# Minibinder variants against a Chloroflexota SWIM-type domain-containing protein

An exposed strand edge beside a group of helices poses a mixed chemical problem. Its backbone needs hydrogen-bond partners, the nonpolar side chains around it need cover, and nearby lysines and arginines need water or a countercharge. The target, a SWIM-type domain-containing protein from Chloroflexota, presented such a site to a 72-residue minibinder.

Target sequence: MLDYAGKIAKAKKYAQERERFRFTQFSVTFSGDNNPHTINFDNGVFHCDCEFFLMHRWCCHTRALEMVLEKMLPETVPA

Starting binder sequence: LANEMEITLFGEASTEDEAEAGIMVMIEAQAEWEAPDYELEIKYEASVKFKDGKYKIFLEIKMKKLKKKKHG

Backbone model:
Amino acid sequence: MLDYAGKIAKAKKYAQERERFRFTQFSVTFSGDNNPHTINFDNGVFHCDCEFFLMHRWCCHTRALEMVLEKMLPETVPA
Amino acid sequence: LANEMEITLFGEASTEDEAEAGIMVMIEAQAEWEAPDYELEIKYEASVKFKDGKYKIFLEIKMKKLKKKKHG
């Protein structure tokens, strides 16, 4: 019988074995304040529509997502 | 004034158990982004379907910052 804690432990184990699953495409939209921001990821390539990313090809948004998702993504490449 | 964030994720796995584990890992990862000074409303929508010999993951997470907690 699996409880919630048992499911969390299983998920942590699978996160160490990224070939078992992967998120290949995602988008994140922030809204509610000023301009909405959209971050996209497609098979290793991040993009953000913020001005910092457009100038530097990285930003705090994509960096944060990369750190959070490190074990669950295909290998990332610089945008 | 509320800040909202919507995350839409697509993924794949070889088994249904692995697809469900991926969903749970992502839900737990967003919990680590919790803003301690705010109350959050969090809604999840997830599905797994078999297509092209793989279990396709769809996950949508919507988060809304509510009121900032008072200090003192």

All structures were modelled, and all effects on binding were predicted from those models rather than measured.

The starting design served as the first lead. Its first strand paired with the target strand spanning Arg22 to Ser31, and its first helix lay against the target's helices. Each variant was made from the current lead and compared with it.

## 1. Ala2Asn + Gly22Phe

The predicted verdict on Ala2Asn + Gly22Phe was detrimental. In the current lead, loop residue Ala2 grazed target Ser31 and Gly32, while helix residue Gly22 sat just within reach of target Phe21 and Phe23. The variant could not be placed reliably. A phenyl ring may have crowded those target rings, but the effects of the two mutations were not separated. Neither was kept.

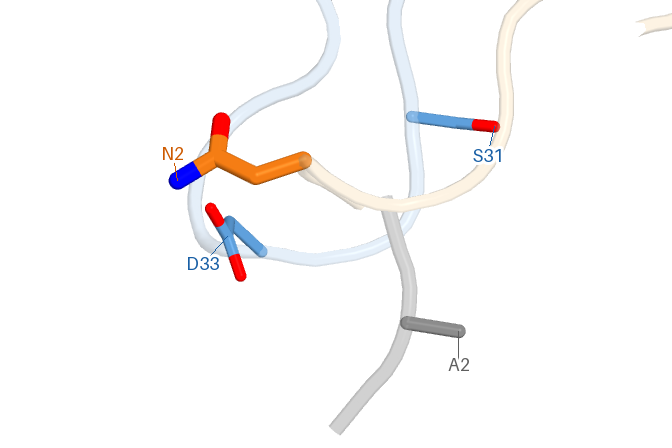
Ala2Asn overlaid on the earlier pose near target Ser31 and Asp33, with the old side chain gray, the new one orange and target residues blue. Dashes in these pictures mark polar contacts in a single prediction; the text counts only contacts that most of the models share.

## 2. Glu18Arg

Glu18Arg in the binder weakened predicted binding. From the helix, Glu18 had rested against target Arg20 and formed a salt bridge with it. The new arrangement was uncertain, but reversing the charge probably replaced attraction with repulsion. Glutamate stayed.

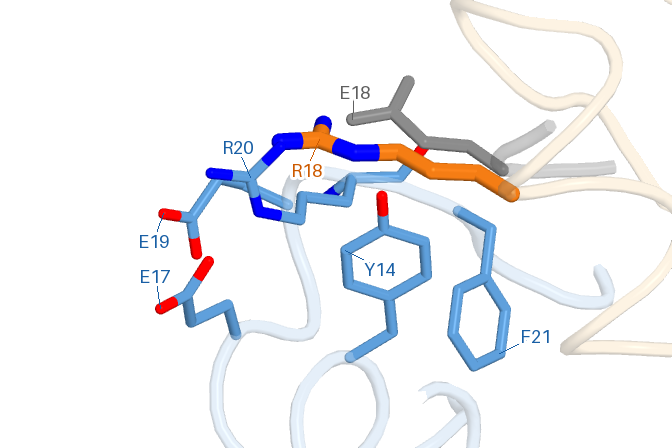
Glu18Arg overlaid on the earlier pose, with target Tyr14, Glu17, Glu19, Arg20 and Phe21.

## 3. Leu1Glu + Gly22Leu

For Leu1Glu + Gly22Leu, computed binding was weaker than that of the current lead. Terminal Leu1 had only brushed target Asp33, as Gly22 had target Phe21 and Phe23. No dependable pose emerged. Placing an acid beside Asp33 or bulk beside the rings could each explain the loss, and the pair was dropped.

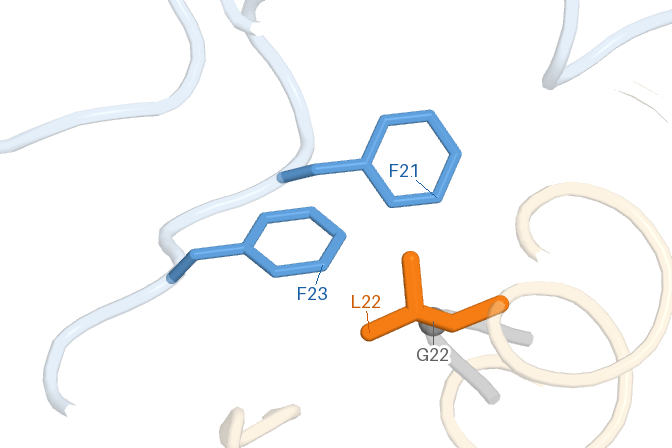
Gly22Leu beside target Phe21 and Phe23.

## 4. Leu9Val

Leu9Val was flagged for a predicted affinity loss. Leu9, on the binder's pairing strand, had nestled against target Phe23 and Phe26. The variant's placement was unresolved. Although valine generally suits strands, it may have been too short to reach both rings. Leucine remained.

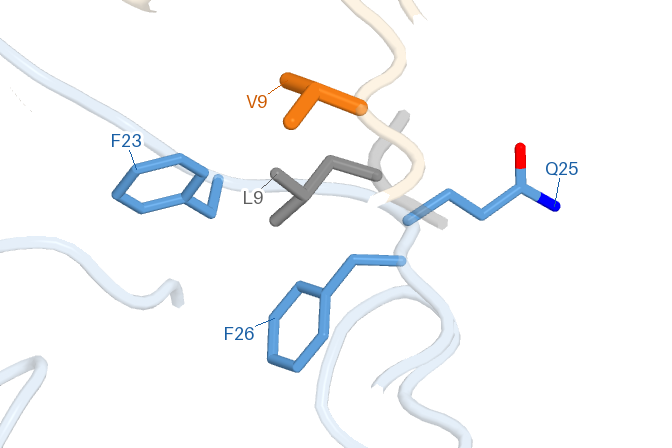
Leu9Val with target Phe23, Gln25 and Phe26.

## 5. Gly11Gln

Gly11Gln was judged detrimental to modelled binding and was discarded. Gly11, on the same strand, had made glancing contact with target Arg22, Phe23 and Thr24. The variant gave no trustworthy geometry, so it was only an inference that glutamine lacked room where the chains ran close together.

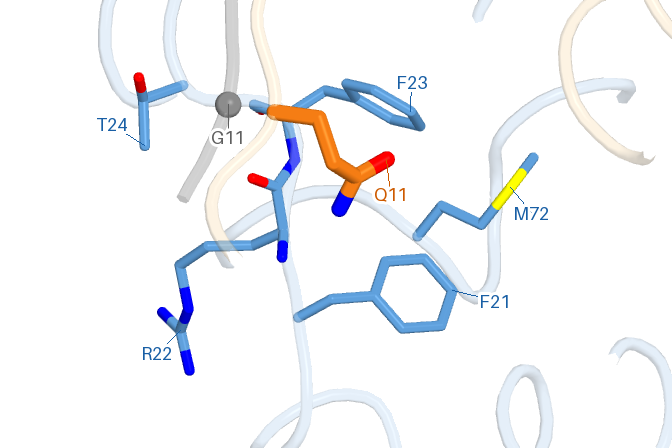
Gly11Gln overlaid on the earlier pose, with target Phe21, Arg22, Phe23, Thr24 and Met72.

## 6. Glu18Asp + Val25Ala

Glu18Asp + Val25Ala in the binder helix weakened expected binding. Glu18 had formed its salt bridge with target Arg20, and Val25 had lain against target Ala11, Ala15 and Met72. The new contacts could not be established. Aspartate keeps the charge with less reach, and alanine covers less nonpolar surface, so either shortening could have been costly. The lead was unchanged.

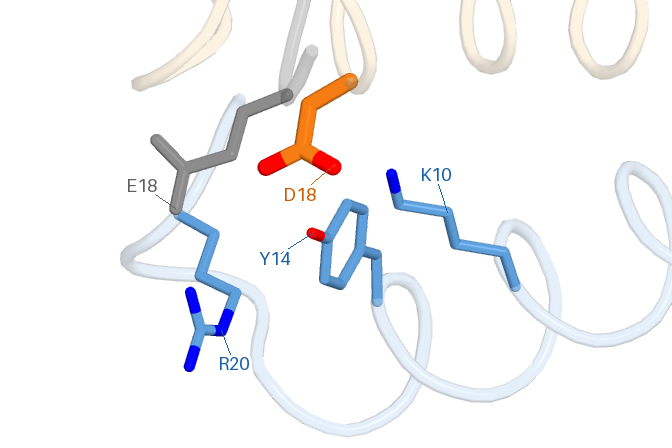
Glu18Asp overlaid on the earlier pose, with target Lys10, Tyr14 and Arg20.

## 7. Leu1Phe + Met5Ile

With Leu1Phe + Met5Ile, predicted binding was on par with the current lead. Leu1 had skimmed target Asp33, while strand residue Met5 had covered target Val28 and Phe30. Both replacements preserved nonpolar character, which may explain the tolerance, though the pose was too uncertain to confirm it. Neither was carried forward.

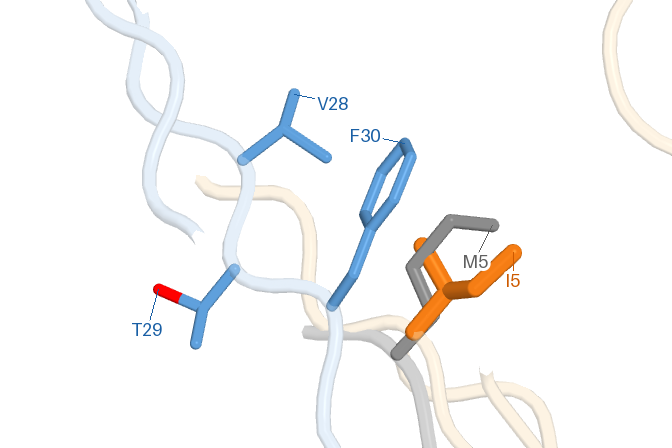
Met5Ile with target Val28, Thr29 and Phe30.

## 8. Gln30Leu

Gln30Leu was flagged for a large predicted affinity gain. Gln30, in the binder helix, had held no steady target contact, whereas leucine lightly touched target Leu65 and Leu69. Elsewhere, binder Phe10 gained a backbone hydrogen bond to target Thr24, and binder Val25 and Met26 gained contacts with target Arg18 and Met72, respectively.

The direct contact seemed too light to explain the whole effect. Replacing a polar amide near a nonpolar patch may have let the entire helix settle better. This variant became the current lead.

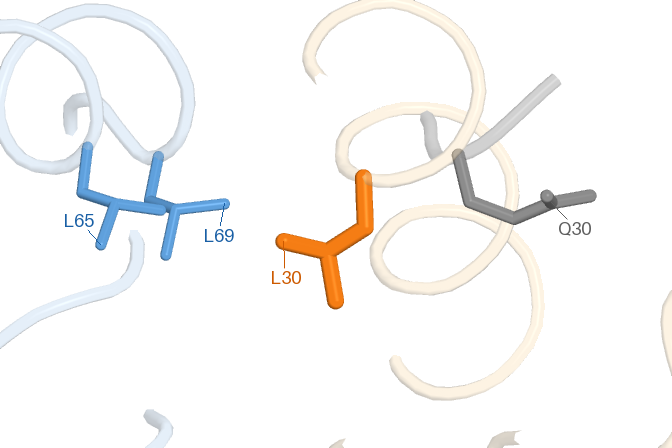
Gln30Leu with target Leu65 and Leu69.

## 9. Ile7Leu

The computed verdict on Ile7Leu was inconsequential. Both side chains leaned on target Val28 from the binder strand, suggesting that nonpolar volume mattered more here than the position of the branch. Isoleucine was retained.

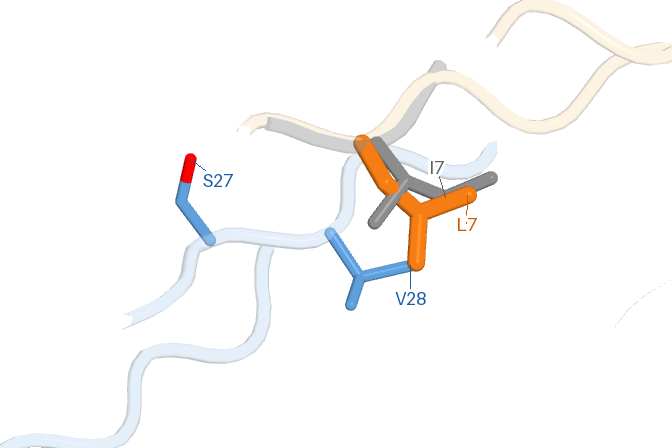
Ile7Leu with target Ser27 and Val28.

## 10. Leu9Trp

Leu9Trp in the binder strand greatly weakened predicted binding. Tryptophan kept leucine's contacts with target Phe23 and Phe26 and also reached Leu69. However, binder Met26 lost target Met72, and binder Lys54 came near the like charge of target Arg22. The large indole probably disturbed the surrounding fit. With valine also unfavorable, this position appeared to suit an intermediate size, and leucine stayed.

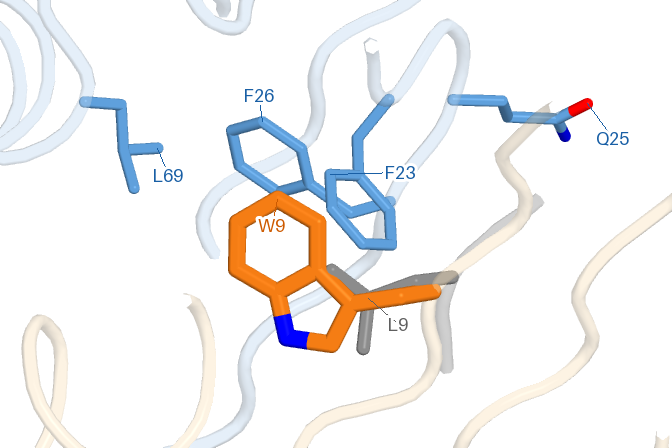
Leu9Trp with target Phe23, Gln25, Phe26 and Leu69.

## 11. Leu1Ser + Glu34Phe

For Leu1Ser + Glu34Phe, modelled binding was stronger than that of the current lead. At the binder's terminus, a faint contact with target Asp33 became a backbone hydrogen bond. In the helix, Phe34 settled against target Phe30, which Glu34 had hardly reached. Binder Ile7 also gained contact with target Phe26.

A ring plausibly suited Phe30 better than a carboxylate did, and a small polar residue may have suited the terminus, but neither mutation could be credited alone. Both joined Gln30Leu in the current lead.

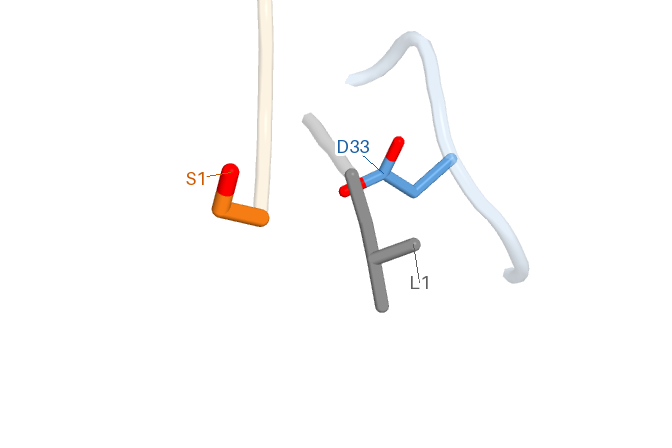
Leu1Ser beside target Asp33.

## 12. Gly22Ala

Gly22Ala was flagged for a computed affinity loss. The added methyl group turned glycine's marginal contact with target Phe21 and Phe23 into fuller packing, but Ile57, on the binder's third strand, lost its contact with Phe23. Alanine usually favors helices, yet here it may have acted as a wedge. That reading also fitted the earlier paired variants carrying phenylalanine or leucine at this position. Glycine was kept.

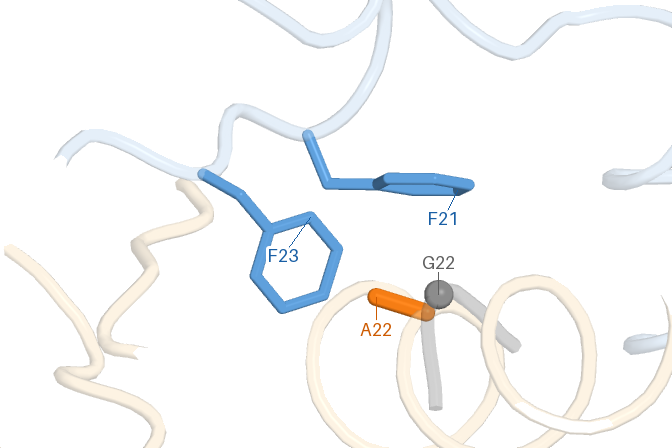
Gly22Ala beside target Phe21 and Phe23.

## 13. Val25Trp

Val25Trp was judged strongly detrimental to predicted binding. In the current lead's helix, Val25 fitted among target Ala15, Arg18, Phe21 and Met72. Tryptophan gave up Arg18 and added target Ala11, Lys12 and Leu69. Binder Asp17 gained a hydrogen bond to target Tyr14, and binder Met24 met target Tyr4 and Ile8, while binder Met26 lost target Met72.

These additions did not explain so large a loss, though the rearrangement suggested that the indole had displaced the helix. Valine remained.

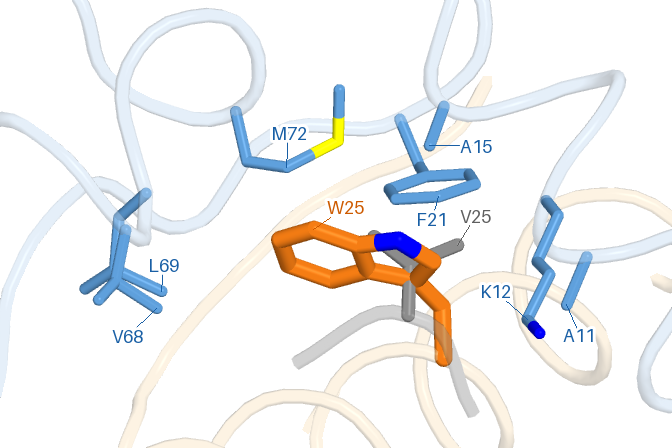
Val25Trp with target Ala11, Lys12, Ala15, Phe21, Val68, Leu69 and Met72.

## 14. Asn3Ser

Asn3Ser in the binder left expected binding essentially as it was. At the start of the strand, serine preserved the backbone pairing with target Ser31 but lacked asparagine's contact with target Gly32. The main chain apparently did most of the work here. The mutation was not adopted.

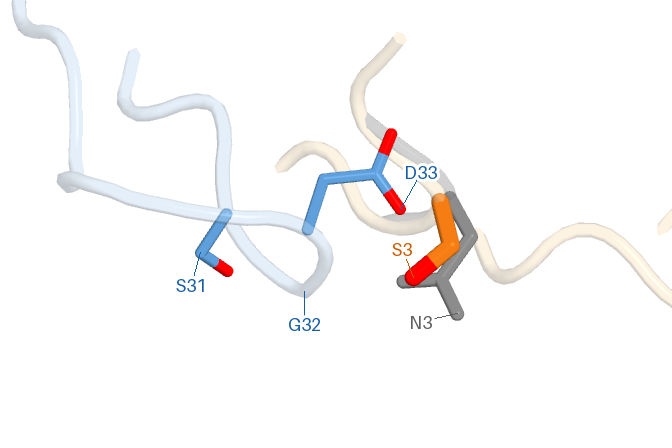
Asn3Ser with target Ser31, Gly32 and Asp33.

## 15. Ala21Leu

With Ala21Leu, predicted binding was weaker than that of the current lead. Helix residue Ala21 had sat against target Tyr14. Leucine touched both Tyr14 and target Phe21, and binder Leu59 reached target Phe23. In exchange, binder Asp17 lost its packing and salt bridge with target Lys10, and binder Glu18 lost contact with Tyr14. The extra bulk may have lifted this end of the helix. Alanine stayed.

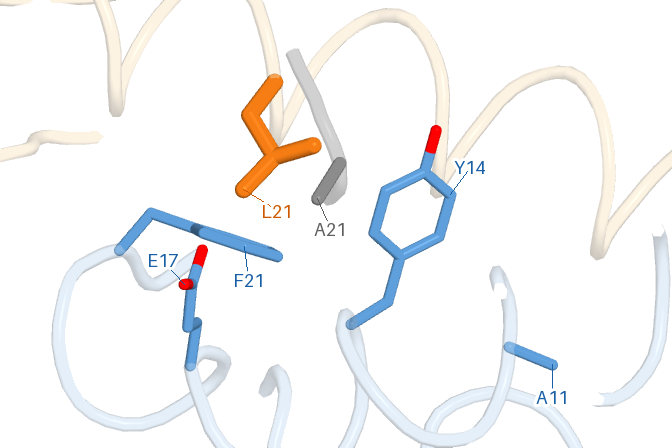
Ala21Leu with target Ala11, Tyr14, Glu17 and Phe21.

## 16. Glu12Gln + Asp17Asn

Glu12Gln + Asp17Asn was flagged for a predicted affinity loss. On the binder strand, Gln12 kept the backbone pairing with target Arg22. On the helix, Asp17 had formed salt bridges with target Lys7 and Lys10, whereas neutral asparagine merely grazed target Lys10 and Tyr14. Losing those bridges was a plausible cause, although removing the charge at position 12 could also have contributed. Neither mutation was kept.

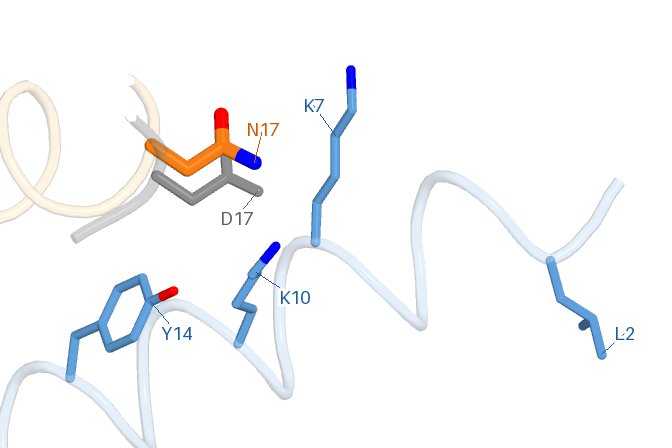
Asp17Asn with target Leu2, Lys7, Lys10 and Tyr14.

## The final design and the target's preferences

The best design of the series carried Leu1Ser + Gln30Leu + Glu34Phe. Its predicted binding was far better than that of the start, and its interface was modelled with confidence.

Final binder sequence: SANEMEITLFGEASTEDEAEAGIMVMIEALAEWFAPDYELEIKYEASVKFKDGKYKIFLEIKMKKLKKKKHG

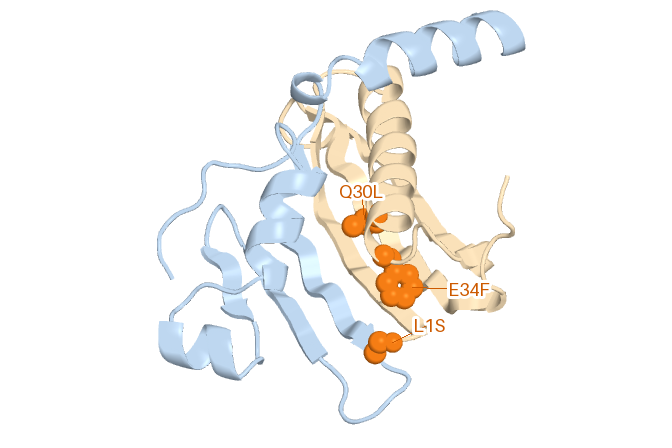
The final complex, with the target pale blue, the binder pale orange and side chains that differ from the start shown as orange spheres.

The predictions favored a binder strand, spanning positions 3 to 12, that paired through its backbone with the target's strand edge. Medium-sized nonpolar side chains at binder positions 5, 7 and 9 covered target Phe23, Phe26, Val28 and Phe30. Positions 3, 5 and 7 tolerated conservative changes, while position 9 preferred leucine to both valine and tryptophan.

Along the binder helix, the models favored acids at 17 and 18 facing target Lys7, Lys10 and Arg20, followed by compact residues: alanine at 21, glycine at 22 and valine at 25. Farther along, nonpolar Met26, Leu30, Trp33 and Phe34 faced the patch around target Phe30, Leu65 and Leu69. Leu30 brought the largest predicted gain, and Phe34 was assessed only alongside Ser1.

The predictions argued against neutralizing or reversing the helix's interface acids, and against adding bulk at binder positions 9, 11, 21, 22 or 25. Larger side chains often touched more of the target while costing their neighbors existing contacts.